The target was DNA-(apurinic or apyrimidinic site) lyase.

Target sequence: MPEGHSVHRLAKQFTSVFTGARLAVSSPQGRFAAGAEQLDGATLVSALAHGKQMFLRFDNDRVLRIHLGLYGAWSFGGDATFRGASSIGAPRRVGESEQPSDGGPAAYAGPPDPVGAVRVRLVSDHGWADLRGPTACEVITAAEEKVARAKLGPDPLRPRPDGSAFVTKVMSSITPVGIQLMNQAVIAGIGNIYRAEVLFLQGINPWRPGKQLREDEALGIWADTVRLMRDGVREGRIITTTVEARNGRPKRSAPTYVYKRTGEPCRRCGTAILSAEMAARTVYWCPSCQAD

Starting minibinder sequence: DDDDDDDDDEEARRMFRKRFREALEEFRNAIKSFSNFDDKEPYFFSSTGFNADGQEVELRLELFRDENGKKKYKMYITDDDDE

Backbone model:
């Protein structure tokens, strides 16, 4: 499941490779044909992430709203201008060592034949993007986008993030904080990984009613979420552990404190990590560090 | 047991493998286009999905011409080997 940091990275990629470009828009699988027709020939003006949703805004008062869900995926391809389109903190992996030094644009041959069930294809003079398997892919108006985004809570990755609405809302409810953090109307862009890790770092039991949070605890949740999600944008992965907590292990083998570590020793105290179902989602915590 | 995450993880792994195979086929099609044009310059391909652990995985291909004019290929993968 993509969490907010990945949606923000994706929006930055669209901004880099497609903003200002007139796009040919189609639906190779056919399920989005009517929506594609509304966008075909329009110019992309901007791309924005809010929580787990991305909004691609066109110059004809149309917005492509996308929610990837568990199985959604984008593919991109294009000439040399797509190399410079990497988001801030481009993915870094072990691979071939040589990098091209020549930045001149190449002759773009057009997109390849689509593969699999491509919901929407976007094509510019320089490249293309294919979307497969989204939970949501629809055309809305700019006014409808405003309404949709007003229903979402604050996004920790906004340029000047303000946690005051989150703090007020989370502390006003008897609902467990572990449930509230998964509610996109309370805070936008957190999924199960960030929920588990932030509550661990703050030493807060997931079952704690929101009304029993102190203000400093609610502020701490917000601040750690901002920090962790900014790290996620930079790294392209969720890595919450410190060098010391990893105890000589690489980031990739010990990325988290509690998430999907049921029965394993807590990295801080050695107590076995617990898991349970909370509102149809598995929550992970250390019962010693997060006693309450 | 009604809280067994393994079944959900297996479904997520199956869908991730499907997306990965689709990306590889698009990549092979892109290579054919690149190979068929004598004067073609760098071509960039990427595909992004999410593994069973919820982590972002990216496959990248860079087809380019080096300083001496030779065509070269680089491939990057951001995932672990446990898929």
């Amino acid at each position: 499941m993509p969490e907010g940091h990945s949606v923000h990275r994706l929006a930055k990629q669209f901004t880099s490779v497609f903003t200002g470009a007139r796009l040919a828009v189609s639906s190779p699988q056919g399920r989005f044909a009517a929506g594609a027709e509304q966008l075909d020939g329009a110019t992309l003006v901007s791309a924005l992430a809010h929580g787990k949703q991305m909004f691609l805004r066109f110059d004809n008062d149309r917005v492509l709203r996308i929610h990837l869900g568990l199985y959604g995926a984008w593919s991109f391809g294009g000439d040399a201008t797509f190399r410079g389109a990497s988001s801030i903190g481009a993915p870094r992996r072990v691979g071939e060592s040589e990098q091209p030094s020549d930045g001149g644009p190449a002759a773009y041959a057009g997109p390849p034949d689509p593969v699999g069930a491509v919901r929407v294809r976007l094509v510019s003079d320089h490249g293309w993007a294919d979307l497969r398997g989204p939970t949501a892919c629809e055309v809305i108006t700019a006014a409808e986008e405003k309404v949709a985004r007003a229903k979402l809570g604050p996004d920790p990755l906004r340029p000047r993030p303000d946690g005051s609405a989150f703090v007020t809302k989370v502390m006003s409810s008897i609902t467990p904080v572990g449930i509230q953090l998964m509610n996109q109307a309370v805070i936008a862009g957190i999924g199960n990984i960030y929920r588990a890790e932030v509550l661990f770092l703050q030493g807060i039991n997931p079952w704690r009613p929101g009304k029993q949070l102190r203000e400093d605890e609610a502020l701490g949740i917000w601040a750690d979420t901002v920090r962790l999600m900014r790290d996620g944008v930079r790294e392209g992965r969720i890595i919450t552990t410190t060098v010391e907590a990893r105890n000589g292990r690489p980031k990739r083998s010990a990325p988290t404190y509690v998430y999907k570590r049921t029965g394993e020793p807590c990295r801080r105290c050695g107590t076995a990590i617990l898991s349970a179902e909370m509102a149809a989602r598995t929550v992970y915590w250390c019962p010693s560090c997060q006693a309450d | 047991d009604d809280d067994d995450d393994d079944d959900d993880d297996e479904e997520a792994r199956r869908m991730f493998r499907k997306r990965f195979r689709e990306a590889l086929e698009e990549f092979r099609n892109a290579i054919k286009s690149f190979s068929n044009f004598d004067d073609k310059e760098p071509y960039f391909f990427s595909s992004t999905g999410f593994n069973a652990d919820g982590q972002e995985v990216e496959l990248r291909l860079e087809l380019f011409r080096d300083e001496n004019g030779k065509k070269k290929y680089k491939m990057y993968i951001t995932d672990d080997d446990d898929e």

Every structure here was predicted, and every effect on binding was computed from those models rather than measured.

## Candidate 1

We began with p.Lys40Phe, in a binder loop where the lysine had no steady contact with the target. The modelled interface deteriorated sharply. The binder no longer settled into a reliable position on the target. No lost lysine contact could explain that, though an exposed aromatic ring may have unsettled the loop.

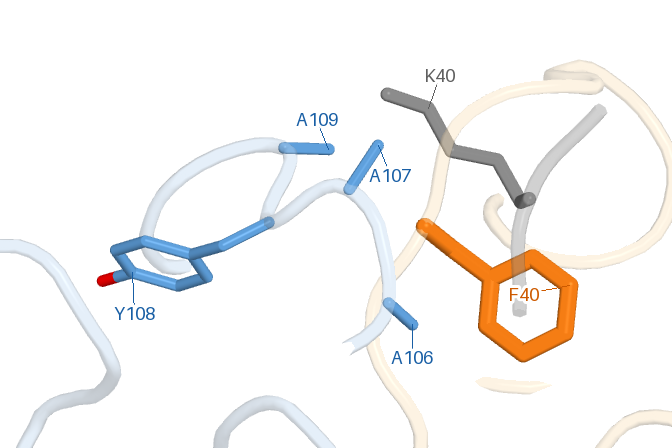
The p.Lys40Phe edit is laid onto the earlier pose near target Ala106 to Ala109, with the old side chain gray, the new one orange and target residues blue. The close-ups each come from a single predicted structure, whose polar contacts are dashed; the discussion ignores those that don't recur across predictions.

## Candidate 2

Next came p.Glu26Ile, in the binder's helix. The glutamate had rested against target Val115 and formed a salt bridge with Arg132, but it also lay near the like-charged Asp130.

This was a better predicted binder and became the baseline. Isoleucine kept the Val115 contact, the pose shifted, and binder Asp53 gained a salt bridge to target Lys260. Removing the repulsion and setting a hydrophobic side chain against valine probably outweighed the lost pairing with Arg132.

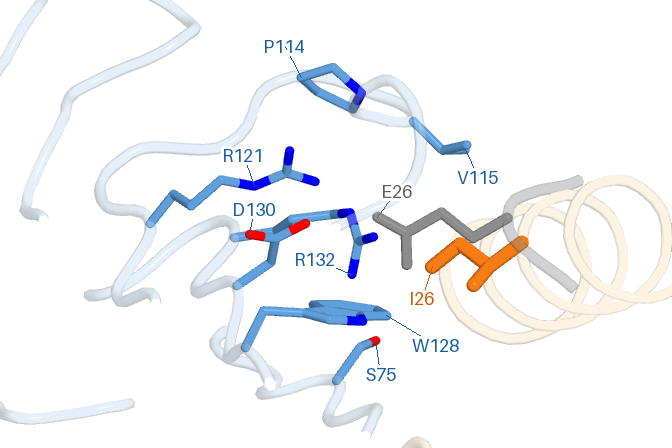
The p.Glu26Ile edit is shown with target Val115, Asp130 and Arg132.

## Candidate 3

In p.Ser46Ala/p.Lys71Gln/p.Asp79Ser, two edits fell on binder strands: Ser46 had been hydrogen-bonded backbone to backbone with target Phe76, and Lys71 with target Gln99. Binder Asp79, in a loop, had only grazed target Arg92 and Arg237.

The candidate was predicted to bind more weakly than the baseline. Ala46 kept its bond and Ser79 gained a backbone bond to target Arg252, but Gln71 lost its pairing, and binder Phe44 left target Ala80. Those losses may have mattered, though no single edit could be blamed.

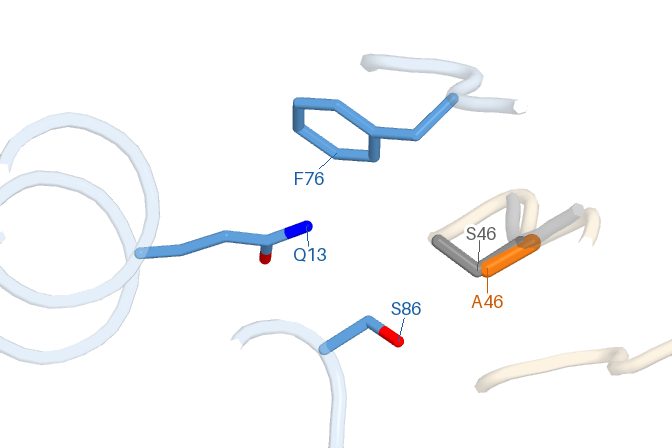
The p.Ser46Ala edit is shown with target Gln13, Phe76 and Ser86.

## Candidate 4

The edits p.Glu25Lys/p.Phe50Met/p.Tyr73Glu spanned the binder's helix and its first and third strands. Glu25 had touched target Val115, Phe50 had lain against target Met1, Pro2 and Ser6, and Tyr73 had both packed and paired backbones with target Ser97.

The result was a much poorer predicted binder. Lys25 still reached Val115, but Met50 lost Ser6 and Glu73 had no lasting contact. In the shifted pose, binder Glu56 also lost its salt bridge to target Arg9. Giving up both aromatic rings was a plausible cause.

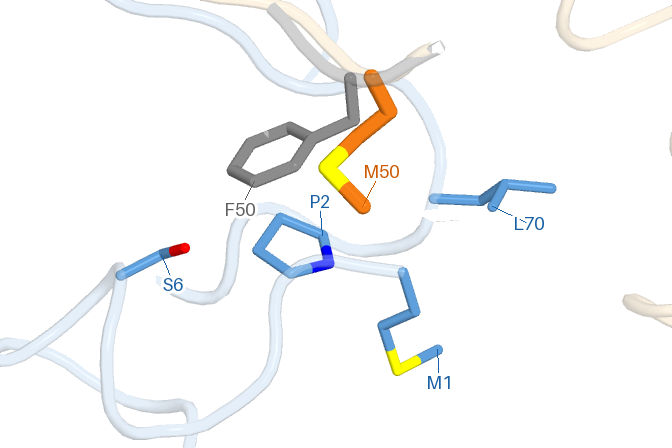
The p.Phe50Met edit is shown with target Met1, Pro2, Ser6 and Leu70.

## Candidate 5

The edit p.Tyr76Glu replaced a tyrosine on the binder's third strand that had leaned on target Pro91, Arg92 and Arg93. Predicted binding was essentially unchanged, and the baseline stayed. Glutamate retained only the Pro91 contact. Either the ring had contributed little, or a negative charge near the arginines made up for it.

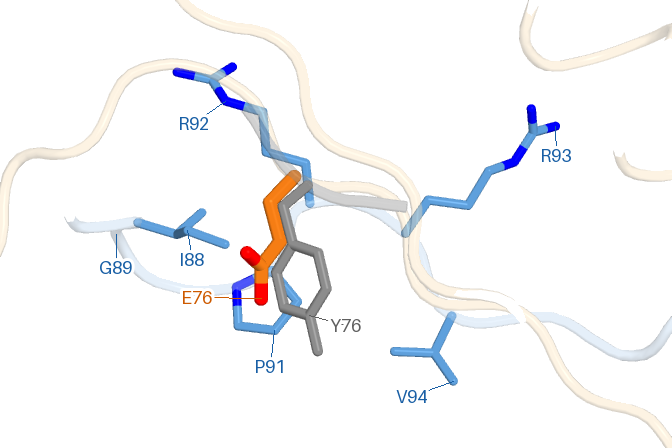
The p.Tyr76Glu edit is shown with target Pro91, Arg92 and Arg93.

## Candidate 6

On the binder's second strand, p.Arg60Glu reversed the charge of a residue that had touched target Ser86 and hydrogen-bonded to its backbone. The modelled interface deteriorated severely, and no dependable binding pose emerged. Glutamate cannot donate a hydrogen bond as arginine does, and its negative charge may have suited this loop poorly.

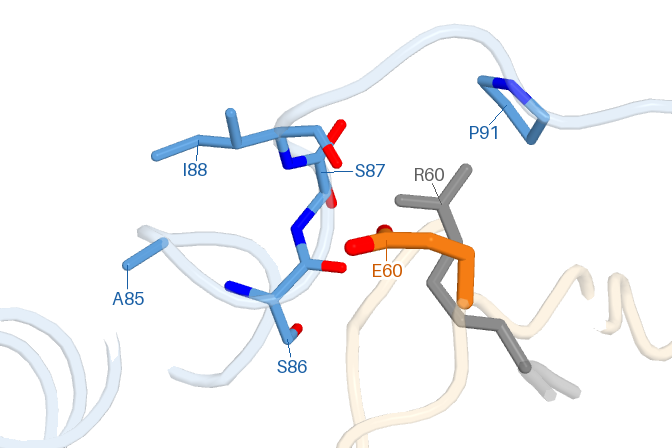
The p.Arg60Glu edit is laid onto the earlier pose beside target Ser86, Ile88 and Pro91.

## Candidate 7

Then came p.Arg19Tyr/p.Phe50Asn/p.Tyr73Asp. Arg19, in the binder's helix, had bonded to the backbone of target Tyr71 and packed against Ala73 and Arg132. Binder Phe50 had covered target Met1, Pro2 and Ser6, and binder Tyr73 had paired with target Ser97.

This candidate was predicted to bind far more weakly. The pose moved, Tyr19 kept only Ala73, Asn50 lost Ser6, and Asp73 merely brushed target Glu96 and Ser97. The echo of candidate 4 suggested that at least one of the original rings mattered, although the loss of Arg19 could also have contributed.

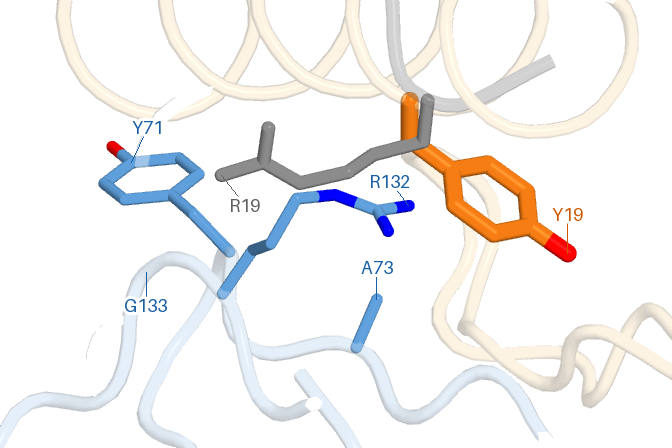
The p.Arg19Tyr edit is shown with target Tyr71, Ala73 and Arg132.

## Candidate 8

The edit p.Glu56Gly removed a side chain on the binder's second strand that had hydrogen-bonded to target Ser6 and formed a salt bridge with Arg9. It gave a poorer predicted binder. Glycine made no steady contact, so the lost polar pairing was the likely cost, perhaps along with a floppier strand.

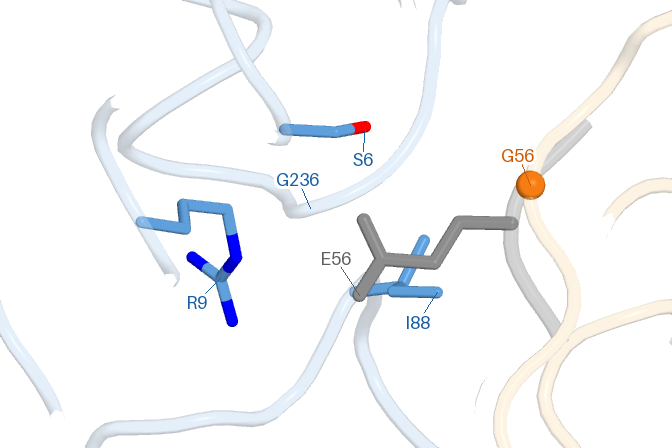
The p.Glu56Gly edit is shown with target Ser6, Arg9, Ile88 and Gly236.

## Candidate 9

In p.Glu41Ser/p.Thr48Ile/p.Thr78Asn, the binder's loop residue Glu41 had made no steady contact. Thr48, on its first strand, had paired backbones with target Trp74, and Thr78, in another loop, had just reached target Pro91.

The modelled interface improved, and all three edits entered the baseline. Ser41 stayed free, Ile48 kept the backbone bond, and Asn78 settled against target Ile88. As the pose shifted, binder Phe50 reached target Leu68, binder Asp53 gained a backbone bond with target Tyr259, and binder Glu56 packed against target Arg9. Isoleucine favors strands and may have suited the hydrophobic neighborhood, but its share of the gain was not isolated.

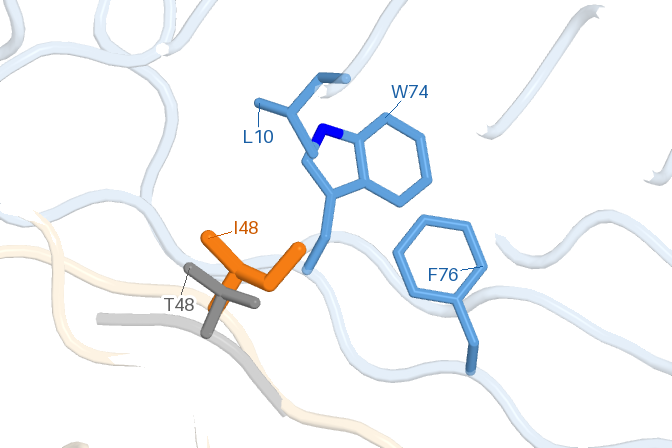
The p.Thr48Ile edit is shown with target Leu10, Trp74 and Phe76.

## Candidate 10

The next set was p.Asp39Ser/p.Tyr43Leu/p.Ser47Asn. Binder Asp39, in a loop, had no regular partner. On the first strand, Tyr43 had rested on target Gly78 and Asp79, and Ser47 had hydrogen-bonded to target Ser75.

The modelled interface held about level, so the baseline stood. Ser39 skimmed target Ala107, Leu43 moved to target Tyr108, and Asn47 bonded to both Ser75 and target Arg132. Losses elsewhere may have offset these gains. One was the bond from binder Arg60 to target Ser86, which suggested that losing this bond alone did not explain candidate 6.

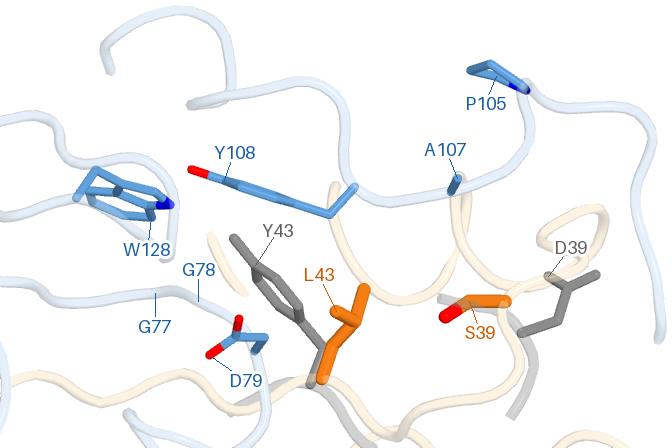
The p.Tyr43Leu and p.Asp39Ser edits are shown with target Gly78, Asp79, Ala107 and Tyr108.

## Candidate 11

With p.Ile31His/p.Ser33Tyr/p.Pro42Arg, the changes lay in the binder's helix and the loop after it. Ile31 had packed against target Ser97, Ser33 had no stable contact, and Pro42 had lightly touched target Asp79 and Ala80.

Weaker binding was predicted. Tyr33 found target Pro112 and Arg42 paired backbones with Ala80, but His31 only grazed target Gln99. The pose shifted, breaking the backbone bonds from binder Lys71 and Tyr73 to target Ser97 and Gly95. The new loop contacts apparently could not repay that loss of strand pairing.

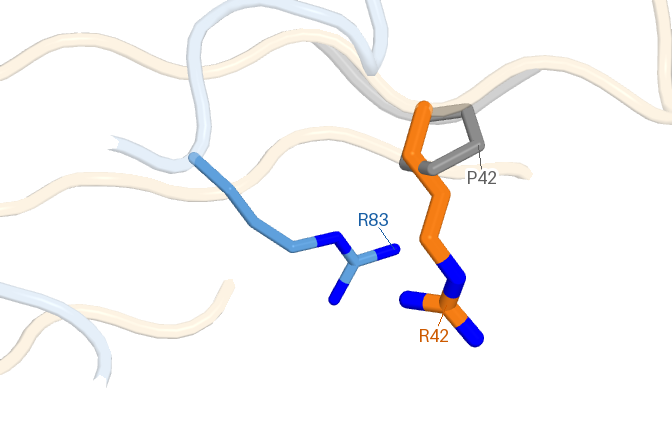
The p.Pro42Arg edit is shown with target Arg83.

## Candidate 12

In p.Ser33Thr/p.Asp39Leu/p.Lys71Ile, neither of the binder's loop residues, Ser33 and Asp39, had held a steady contact. Lys71, on the third strand, had paired backbones with target Ser97.

Again we had a poorer predicted binder. Leu39 packed against target Ala109 and Thr33 brushed it, but the pose changed, Ile71 lost its contact, and binder Tyr73 no longer bonded to target Gly95. As in candidate 11, loosening the third strand seemed the likeliest cost.

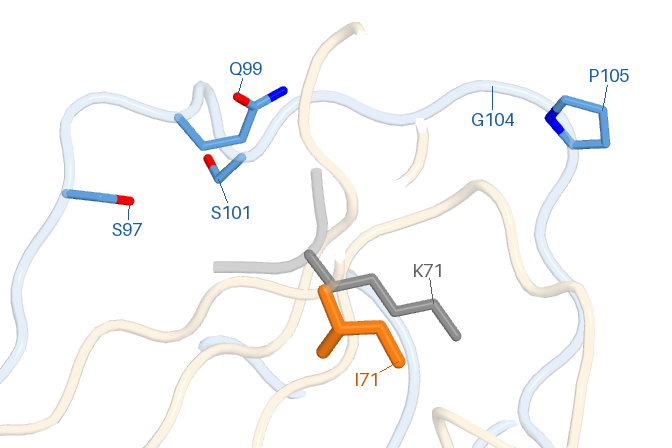
The p.Lys71Ile edit is shown with target Ser97, Gln99 and Ser101.

## Candidate 13

The edits p.Arg19Trp/p.Glu22Gly/p.Phe34Leu returned to the binder's helix and the following loop. Arg19 had bonded to the backbone of target Tyr71 and lain against Ala73 and the like-charged Arg132. Glu22 had touched target Val115 and formed a salt bridge with Arg132, while Phe34 had rested on target Ser97.

The modelled interface deteriorated markedly. Trp19 and Gly22 made only glancing contacts, and Leu34 made no steady one. The binder shifted and gave up the contacts with target Leu68, Tyr259 and Arg9 gained in candidate 9. Lost polar anchors probably contributed, and glycine may also have weakened the helix.

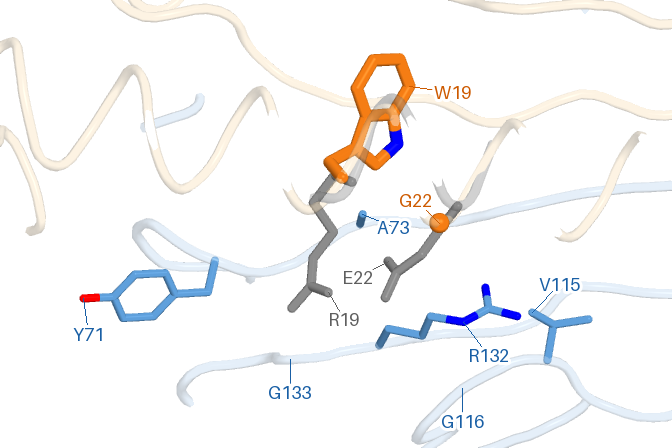
The p.Arg19Trp and p.Glu22Gly edits are shown with target Tyr71, Ala73, Val115 and Arg132.

## Candidate 14

The edit p.Phe44Tyr added a hydroxyl on the binder's first strand, where phenylalanine had paired backbones with target Gly78 and packed against Ala80, Phe82 and Arg83. It made no real difference to predicted binding and was not kept. Tyrosine reproduced the same contacts, suggesting that either ring fitted and the hydroxyl added little.

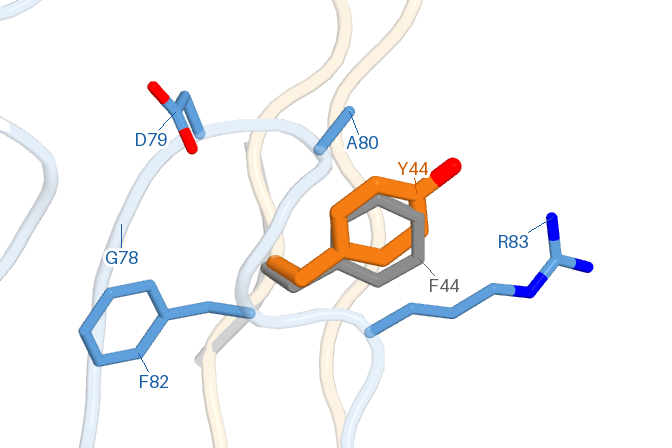
The p.Phe44Tyr edit is shown with target Gly78, Ala80, Phe82 and Arg83.

## Candidate 15

In p.Arg19Tyr/p.Glu22Tyr/p.Lys74Trp, aromatic rings replaced charged binder residues. In the helix, Arg19 had bonded to the backbone of target Tyr71, and Glu22 had formed a salt bridge with target Arg132. On the third strand, Lys74 had lain against target Pro91 and Val94.

The candidate was predicted to bind more weakly than the baseline. Both tyrosines packed against Arg132, but the hydrogen bond and salt bridge were gone, and Trp74 scarcely reached target Arg93. Bulk seemed a poor substitute for polar pairing, though the edits' effects could not be separated.

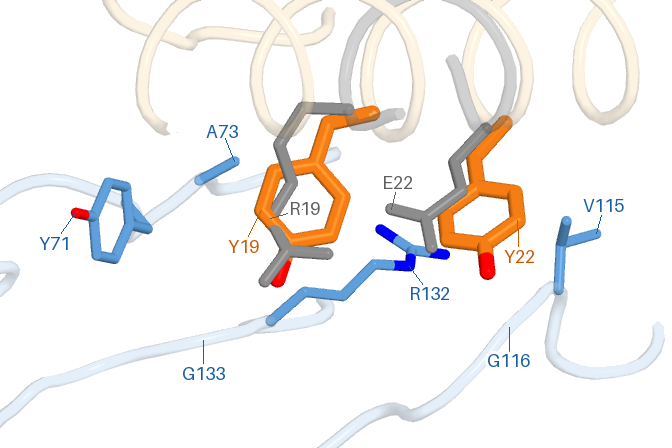
The p.Arg19Tyr and p.Glu22Tyr edits are shown with target Tyr71, Ala73, Val115 and Arg132.

## What the predictions favored

The best design was candidate 9, carrying p.Glu26Ile/p.Glu41Ser/p.Thr48Ile/p.Thr78Asn. It had a confidently modelled interface and was predicted to bind far more tightly than the starting design.

Final sequence: DDDDDDDDDEEARRMFRKRFREALEIFRNAIKSFSNFDDKSPYFFSSIGFNADGQEVELRLELFRDENGKKKYKMYINDDDDE

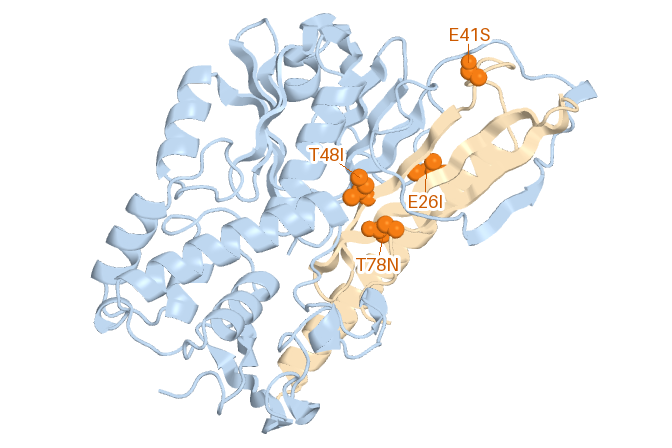
The whole final complex shows the target in pale blue and the binder in pale orange, with side chains that differ from the start as orange spheres.

The predictions favored backbone pairing on two fronts: binder positions 44, 46 and 48 along target Gly78, Phe76 and Trp74, and binder positions 71, 73 and 75 along target Arg92 to Ser97. Around that framework, they favored a hydrophobic residue at binder position 26 against target Val115, and an acid at binder position 56 facing target Ser6 and Arg9. Either phenylalanine or tyrosine served at binder position 44, while position 76 tolerated losing its ring.

Evidence from combined edits was less certain. It supported keeping the binder's aromatic Phe50 and Tyr73, its Arg19 as a donor to the backbone of target Tyr71, and its Glu22 opposite target Arg132.

The models argued against an acid at binder position 26 or 60, phenylalanine at 40 and glycine at 56. They also disfavored changes that gained loop contacts while loosening the binder's third strand from the target.